# An antibody at the acidic loop of ClpS

How does an antibody grip a surface that asks for charge pairing and greasy packing side by side? This site on ClpS, the ATP-dependent Clp protease adapter protein from Rhizobiaceae, posed that problem: a loop bearing two aspartates and a tyrosine lay between helix and strand surfaces rich in nonpolar side chains. The structures and binding effects we will discuss were all computed, and none was measured.

The target: MANDTTLKPTTKPKLERPKLYKVMLLNDDYTPREFVIMVLKAVFRMSEEAGYRVMMTAHKMGTSVVMVAAKDIAETKAQEAVDLAKAADFPLMFITEPEE

The starting antibody Fv: VH: EVQLQQSGAELVKPGASVKLSCKASGYDFNFYHMHWVKQRPGRGLEWIGRIYPYNGDTKYNLKFKSKATLTVDKPSSTAYMQLSSLTSEDSAVYYCARLLSLFIRALAYWGQGTTLTVSS VL: QAVVTQESALTTSPGETVTLTCRSSTGAITTSNYANWVQEKPRHLFTGLIGGTNNRVPGVPARFSGSLIGNKAALTITGAQTEDEAIYFCALQTVRITVFGGGTKLTVL

Here is the predicted structure of the unmutated complex.
């Protein structure tokens, strides 16, 4: 009574580099810079000095790259940062986009 | 350099609607809030609301929530304000404005203003 | 909600120090209100002077300074000049809204 108990092998070796994603801090007019620094330190493990430079770039250029990571990691970190901002009722926003 | 160019003066009848425009240049339009401000003589300035062009998010002064509708067209870097059910109280000069930066949260960049006259 | 109150008019002379004030009906003004000062000159010429209480916009003369004094926000012009004759608006900002004062007409005689 062997009704197809065979497991099909699905080995497909693929030599393809995983796509990396940028997490970007967006400029906003209202989030206090101390809160922005706190998020950059807590979620992205930045030094205070690096966080300040990232924040300065976002204010000058409109956006700033915070990290580059695999898609799942980038999206998770961006969402953690956004959730902290929402909990504090700030409009601070982080987004992800492919690195190309 | 940052520039905000507003549409020309409008003469409209009570009960009508009007759509004012503010074309931005010299910066990345998507990532800076656009503010709208009303000025009548002797009444000072009144903040109407703001819009974040990236995602269209808006905040309104409660006084204007049923009067004004803020939108953007990202490809043309243009912000719009529609004013509905016009009355003589809506006769004013309307400005668009942008903050300088988060570090200097000053309303540094202003459009030239659009004069709206609501007249029978 | 909040009403922001300014002096309606002030008169000063060239070289004098003058202070304009801004008060909120809801309580003391703090750094969390990000007080703004905007200058209006004839023909609707608006210039941002100060934001975030005390941060001068680049290019604004050093004679303009912002501060908190008691429960109020203040704009101080140290050594007023005839070209400083203008209307000055304060604005208080929160995450949700911005509220302007009625403006102070400054005359420099």

H: and L: mark the binder's heavy and light chains, each numbered sequentially. Residues without a prefix belong to the target. Each mutant was built on, and compared with, the best design so far.

## The acidic loop and its flanks

We begin in CDR-H3 with H:L102->I, where leucine rested against D29. This edit was predicted to make binding far weaker, and it was dropped. No reliable bound structure emerged; perhaps branching next to the backbone suited the loop poorly.

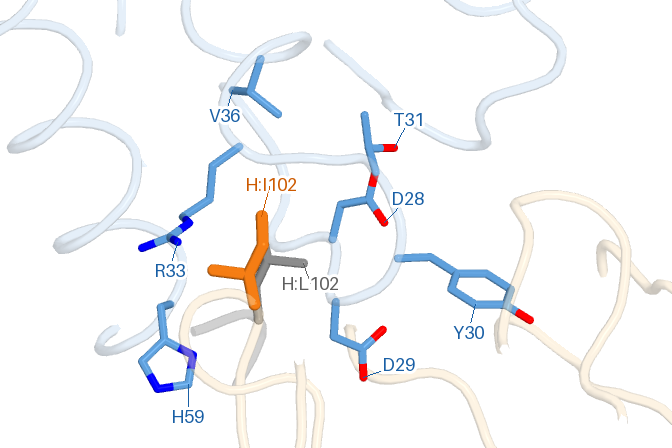
H:L102->I near target D28, D29 and R33, with the old side chain gray, the new one orange and target residues blue. In every panel, a dashed line is a polar contact in that particular model; the text goes by what most predictions agree on, which may be fewer bonds.

In CDR-H1, H:F31->V replaced a ring that lay against L26, G62 and T63, while its backbone hydrogen-bonded to N27. The mutant was modelled as a far worse binder and set aside. Its placement was uncertain, but valine was probably too short to cover that patch.

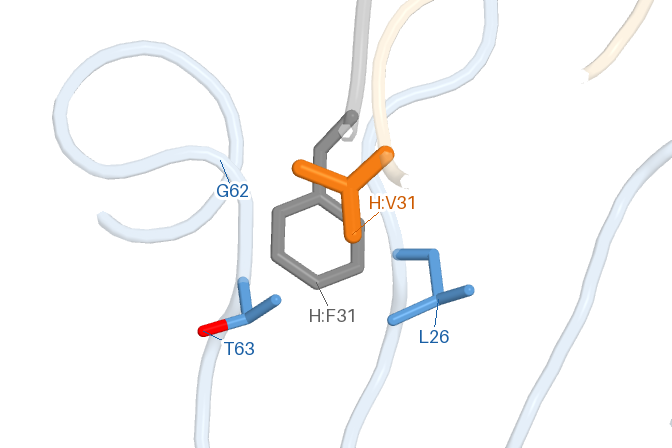
H:F31->V beside target L26, G62 and T63.

L:T94->I changed a CDR-L3 threonine that only grazed Y30. Predicted binding fell, so threonine stayed. The complex could not be modelled with confidence, and so faint a contact did not explain the loss.

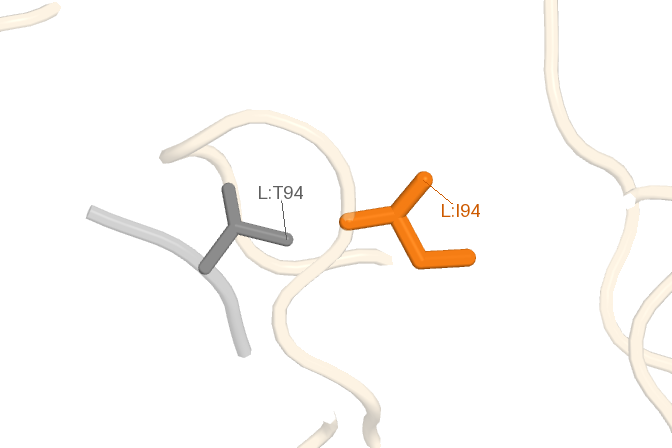
L:T94->I laid onto the earlier design's pose, with no target residue near enough to draw.

Next came H:Y54->I with H:S101->D. The CDR-H2 tyrosine leaned on L26 and I95, and the CDR-H3 serine on H59. With both edits, the binder likely ranked below the best design so far, and neither was kept. No dependable pose resulted. Losing the ring or bringing a negative charge toward an acidic site could each have been responsible.

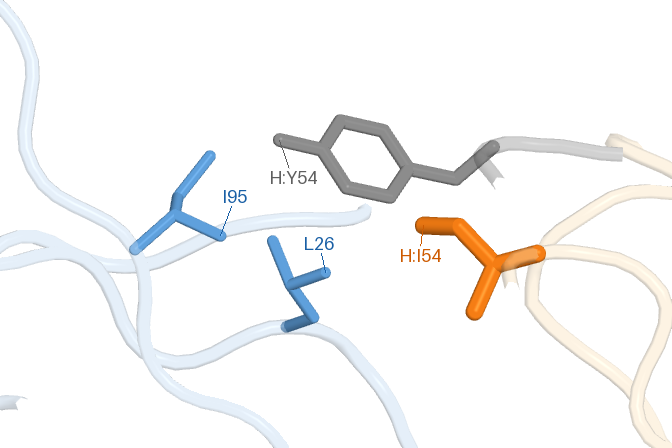
H:Y54->I beside target L26 and I95.

## The helical face and the aspartates

H:F103->Y was paired with L:T94->I. The phenylalanine nestled among the target's R33, Y52, M55, M56 and H59, while the threonine skimmed Y30. Adding these edits was expected to weaken binding greatly, and both were discarded. The binding mode was unresolved. Since L:T94->I alone cost less, the added hydroxyl may have fitted badly among the methionines.

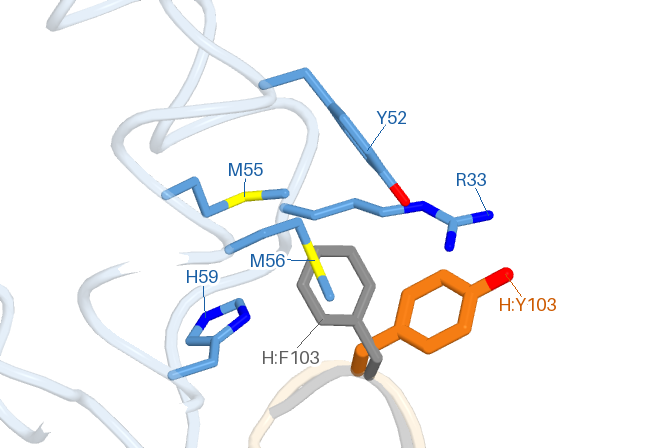
H:F103->Y among target R33, Y52, M55, M56 and H59.

H:L99->R put a positive charge where a CDR-H3 leucine touched D29. This mutant was a far worse binder in the prediction, so leucine remained. There was no trustworthy structure to inspect, but arginine may have lacked room at the base of the loop.

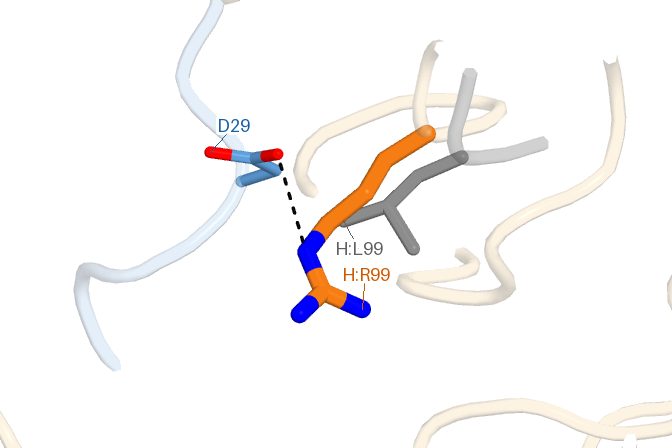
H:L99->R beside target D29.

Then came H:D28->N with H:L102->R. The binder's aspartate lay just within reach of M61, and the leucine sat against D29. Predicted binding improved, and both edits were carried forward. Arginine formed a salt bridge with target D28, hydrogen-bonded to the backbones of D28 and T31, and lay along D29, R33 and V36. Asparagine only brushed M61 and G62. The new network was a plausible cause, though removing the binder's negative charge may also have helped.

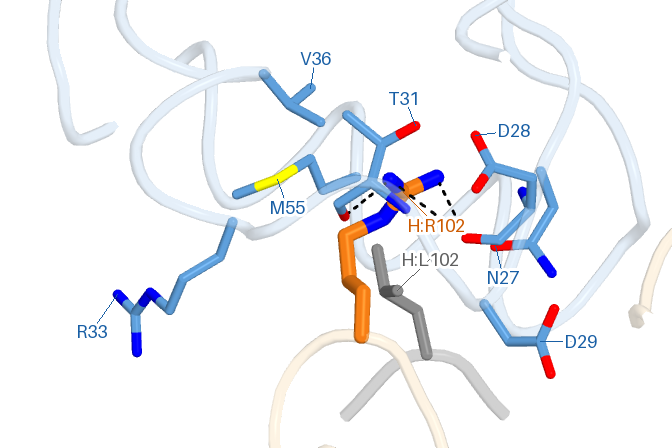
H:L102->R among target D28, D29, T31, R33 and V36.

## CDR-H1 and the strand surface

H:H33->K was combined with H:Y54->Q. The histidine hydrogen-bonded to D29 and touched Y30 and P91; the tyrosine covered L26. With these edits, the binder likely ranked far below the best design so far, and they went no further. No convincing pose was found. Two flat rings had become flexible polar chains, and either could have cost packing.

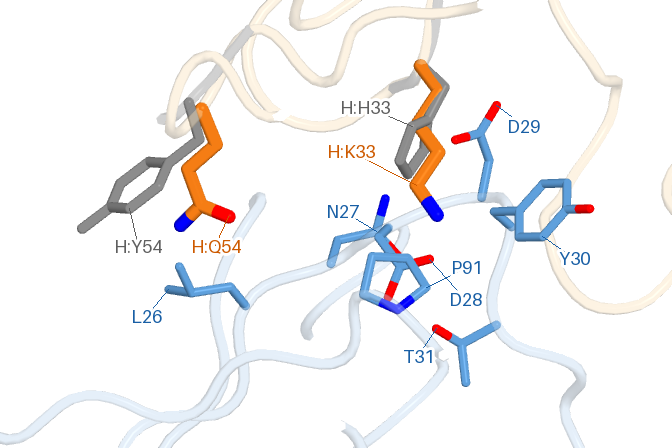
H:H33->K and H:Y54->Q laid onto the earlier design's pose, with target L26, D29, Y30 and P91.

H:Y32->R replaced a tyrosine that rested on D29 and hydrogen-bonded to both the backbone and side chain of H59. This edit was predicted to make binding far tighter, and it was kept. Arginine preserved the bond to the H59 backbone and added a salt bridge to D29, while H:N28 gained a bond to the M61 backbone. Pairing the loop's second aspartate probably outweighed the contacts lost, including a bond from H:H33 to D29.

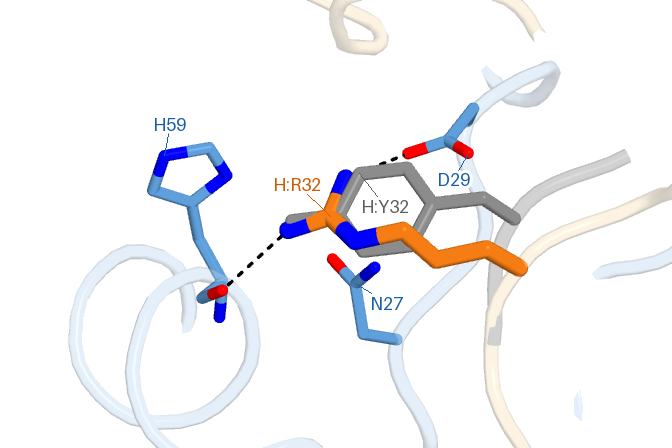
H:Y32->R with target N27, D29 and H59.

H:F31->Y added a hydroxyl to the ring that now met L26, N27, G62 and T63. The mutant was modelled as about as good a binder as the best design so far, which retained phenylalanine. Tyrosine made the same contacts, suggesting that the ring did the work.

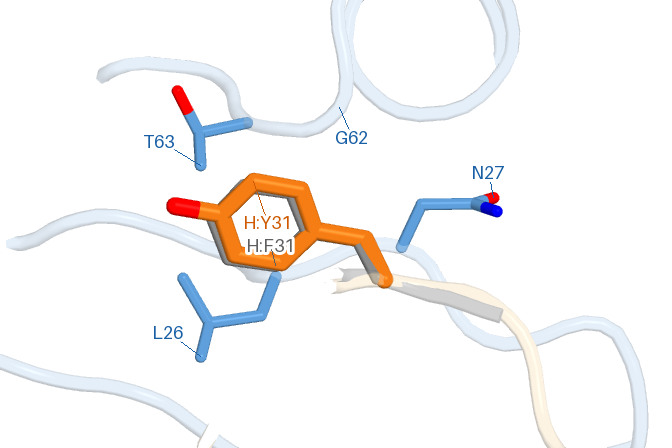
H:F31->Y against target L26, N27, G62 and T63.

## Around the loop from N27 to P32

H:R102->K came with L:Y34->F. The arginine paired with D28, hydrogen-bonded to N27 and the backbones of D28 and T31, and reached V36; the CDR-L1 tyrosine scarcely met P32. Computed binding was reduced, and neither edit stayed. Lysine lost the salt bridge, the T31 bond and the V36 contact, while phenylalanine remained marginal. A single amine probably could not replace arginine's broad guanidinium group, although the edits were not tested separately.

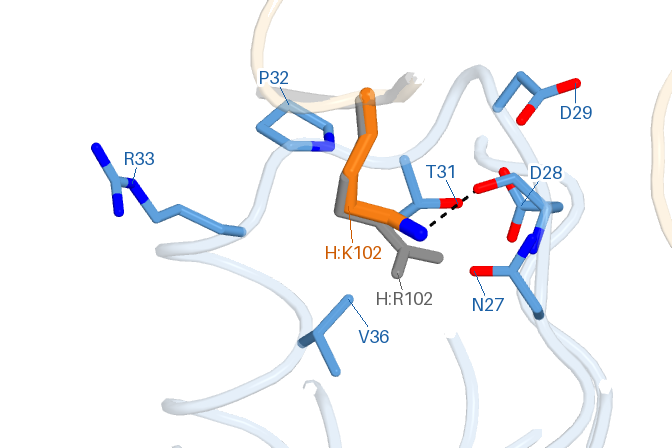
H:R102->K near target N27, D28, T31 and V36.

H:S101->T was then paired with H:R102->K, altering that same network and a serine at the fringe of D29 and H59. With these edits, the binder likely ranked far below the best design so far, which stood unchanged. Threonine pressed against H59, lysine lost the same contacts as before, and H:R32 lost its salt bridge to D29. Leaving both aspartates without these salt bridges may explain the steeper fall.

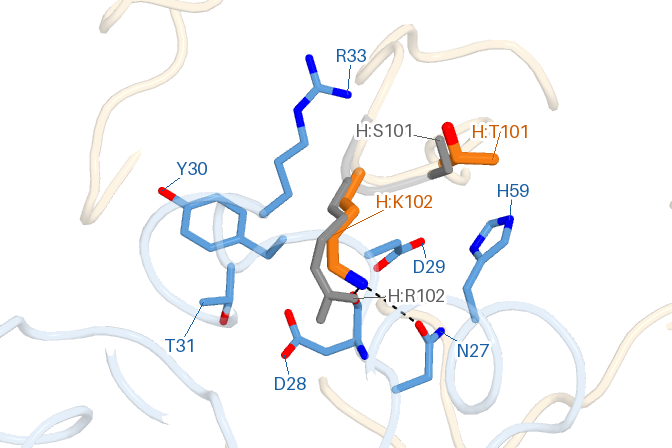
H:S101->T and H:R102->K near target D28, D29, T31 and H59.

H:F31->S removed the ring spanning L26, N27, G62 and T63. The edit was expected to make binding far weaker and was not adopted. Serine touched only N27, and the backbone hydrogen bond disappeared. Taken with valine and tyrosine, this suggested that the patch needed a broad aromatic side chain.

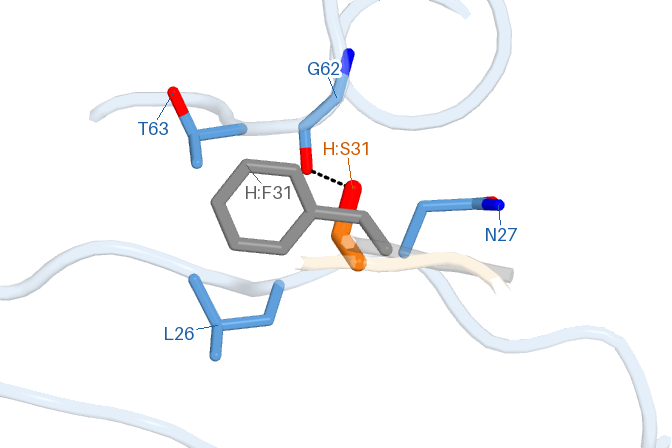
H:F31->S with target L26, N27, G62 and T63.

H:R102->Q put a neutral amide in place of the arginine that bridged D28 and T31. This mutant was predicted to be a far worse binder, so arginine stayed. Glutamine kept only the contact with D29, apparently lacking the charge and reach to hold the loop.

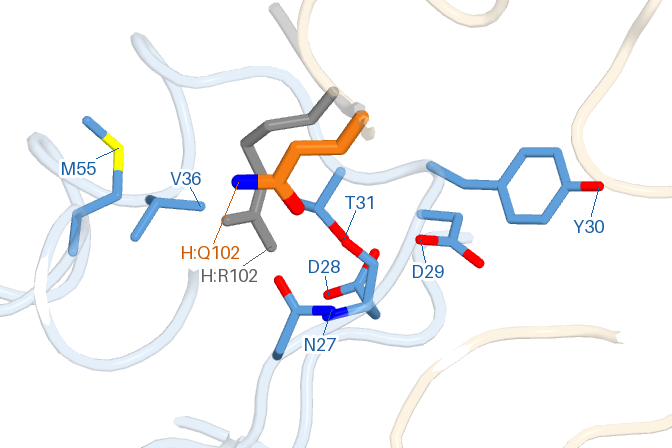
H:R102->Q near target D28, D29, T31 and V36.

In CDR-L3, L:Q93->I changed a glutamine that made only glancing contact with Y30. Predicted binding improved, and the edit was kept. Isoleucine was equally distant, but H:R50 gained a hydrogen bond to Y30, and L:V95 settled against Y30 and P91, while a few heavy-chain contacts lapsed. The benefit may have been indirect, through the positioning of neighbours.

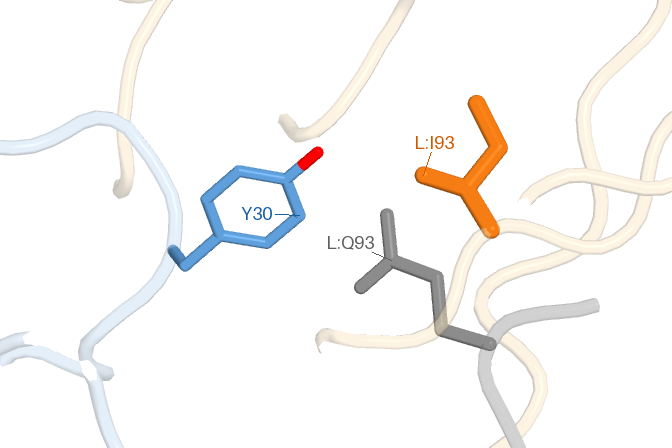
L:Q93->I near target Y30.

## What this surface asks for

The best design overall carried H:D28->N, H:Y32->R, H:L102->R and L:Q93->I. It had a confidently modelled interface and was predicted to bind far better than the start.

Its sequence: VH: EVQLQQSGAELVKPGASVKLSCKASGYNFNFRHMHWVKQRPGRGLEWIGRIYPYNGDTKYNLKFKSKATLTVDKPSSTAYMQLSSLTSEDSAVYYCARLLSRFIRALAYWGQGTTLTVSS VL: QAVVTQESALTTSPGETVTLTCRSSTGAITTSNYANWVQEKPRHLFTGLIGGTNNRVPGVPARFSGSLIGNKAALTITGAQTEDEAIYFCALITVRITVFGGGTKLTVL

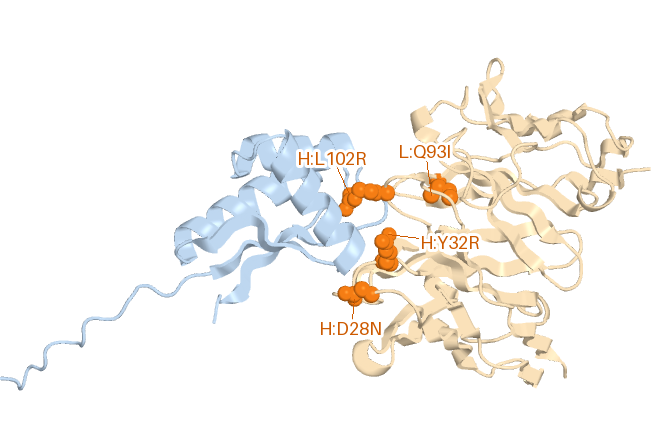
The final complex, with the target pale blue, the binder pale orange and the side chains that differ from the start as orange spheres.

The predictions favored two well-placed arginines: H:R32 facing D29, and H:R102 engaging D28 and the loop backbone. On the flanks they favored aromatic rings, with phenylalanine or tyrosine at H:31 over L26, G62 and T63, and, less directly tested, H:Y54 over L26 and I95 and H:F103 against M55 and M56. Around Y30 they favored H:L99, L:I93 and L:T94. H:H35 and H:R50 hydrogen-bonded to Y30 and L:R96 paired with D89, but these were never varied.

They argued against small side chains at H:31, against isoleucine or glutamine at H:102, and probably against lysine there too. Nor did they favor positive charge everywhere, as arginine at H:99 showed: it seemed to help only where the side chain had the room and reach to meet its partner.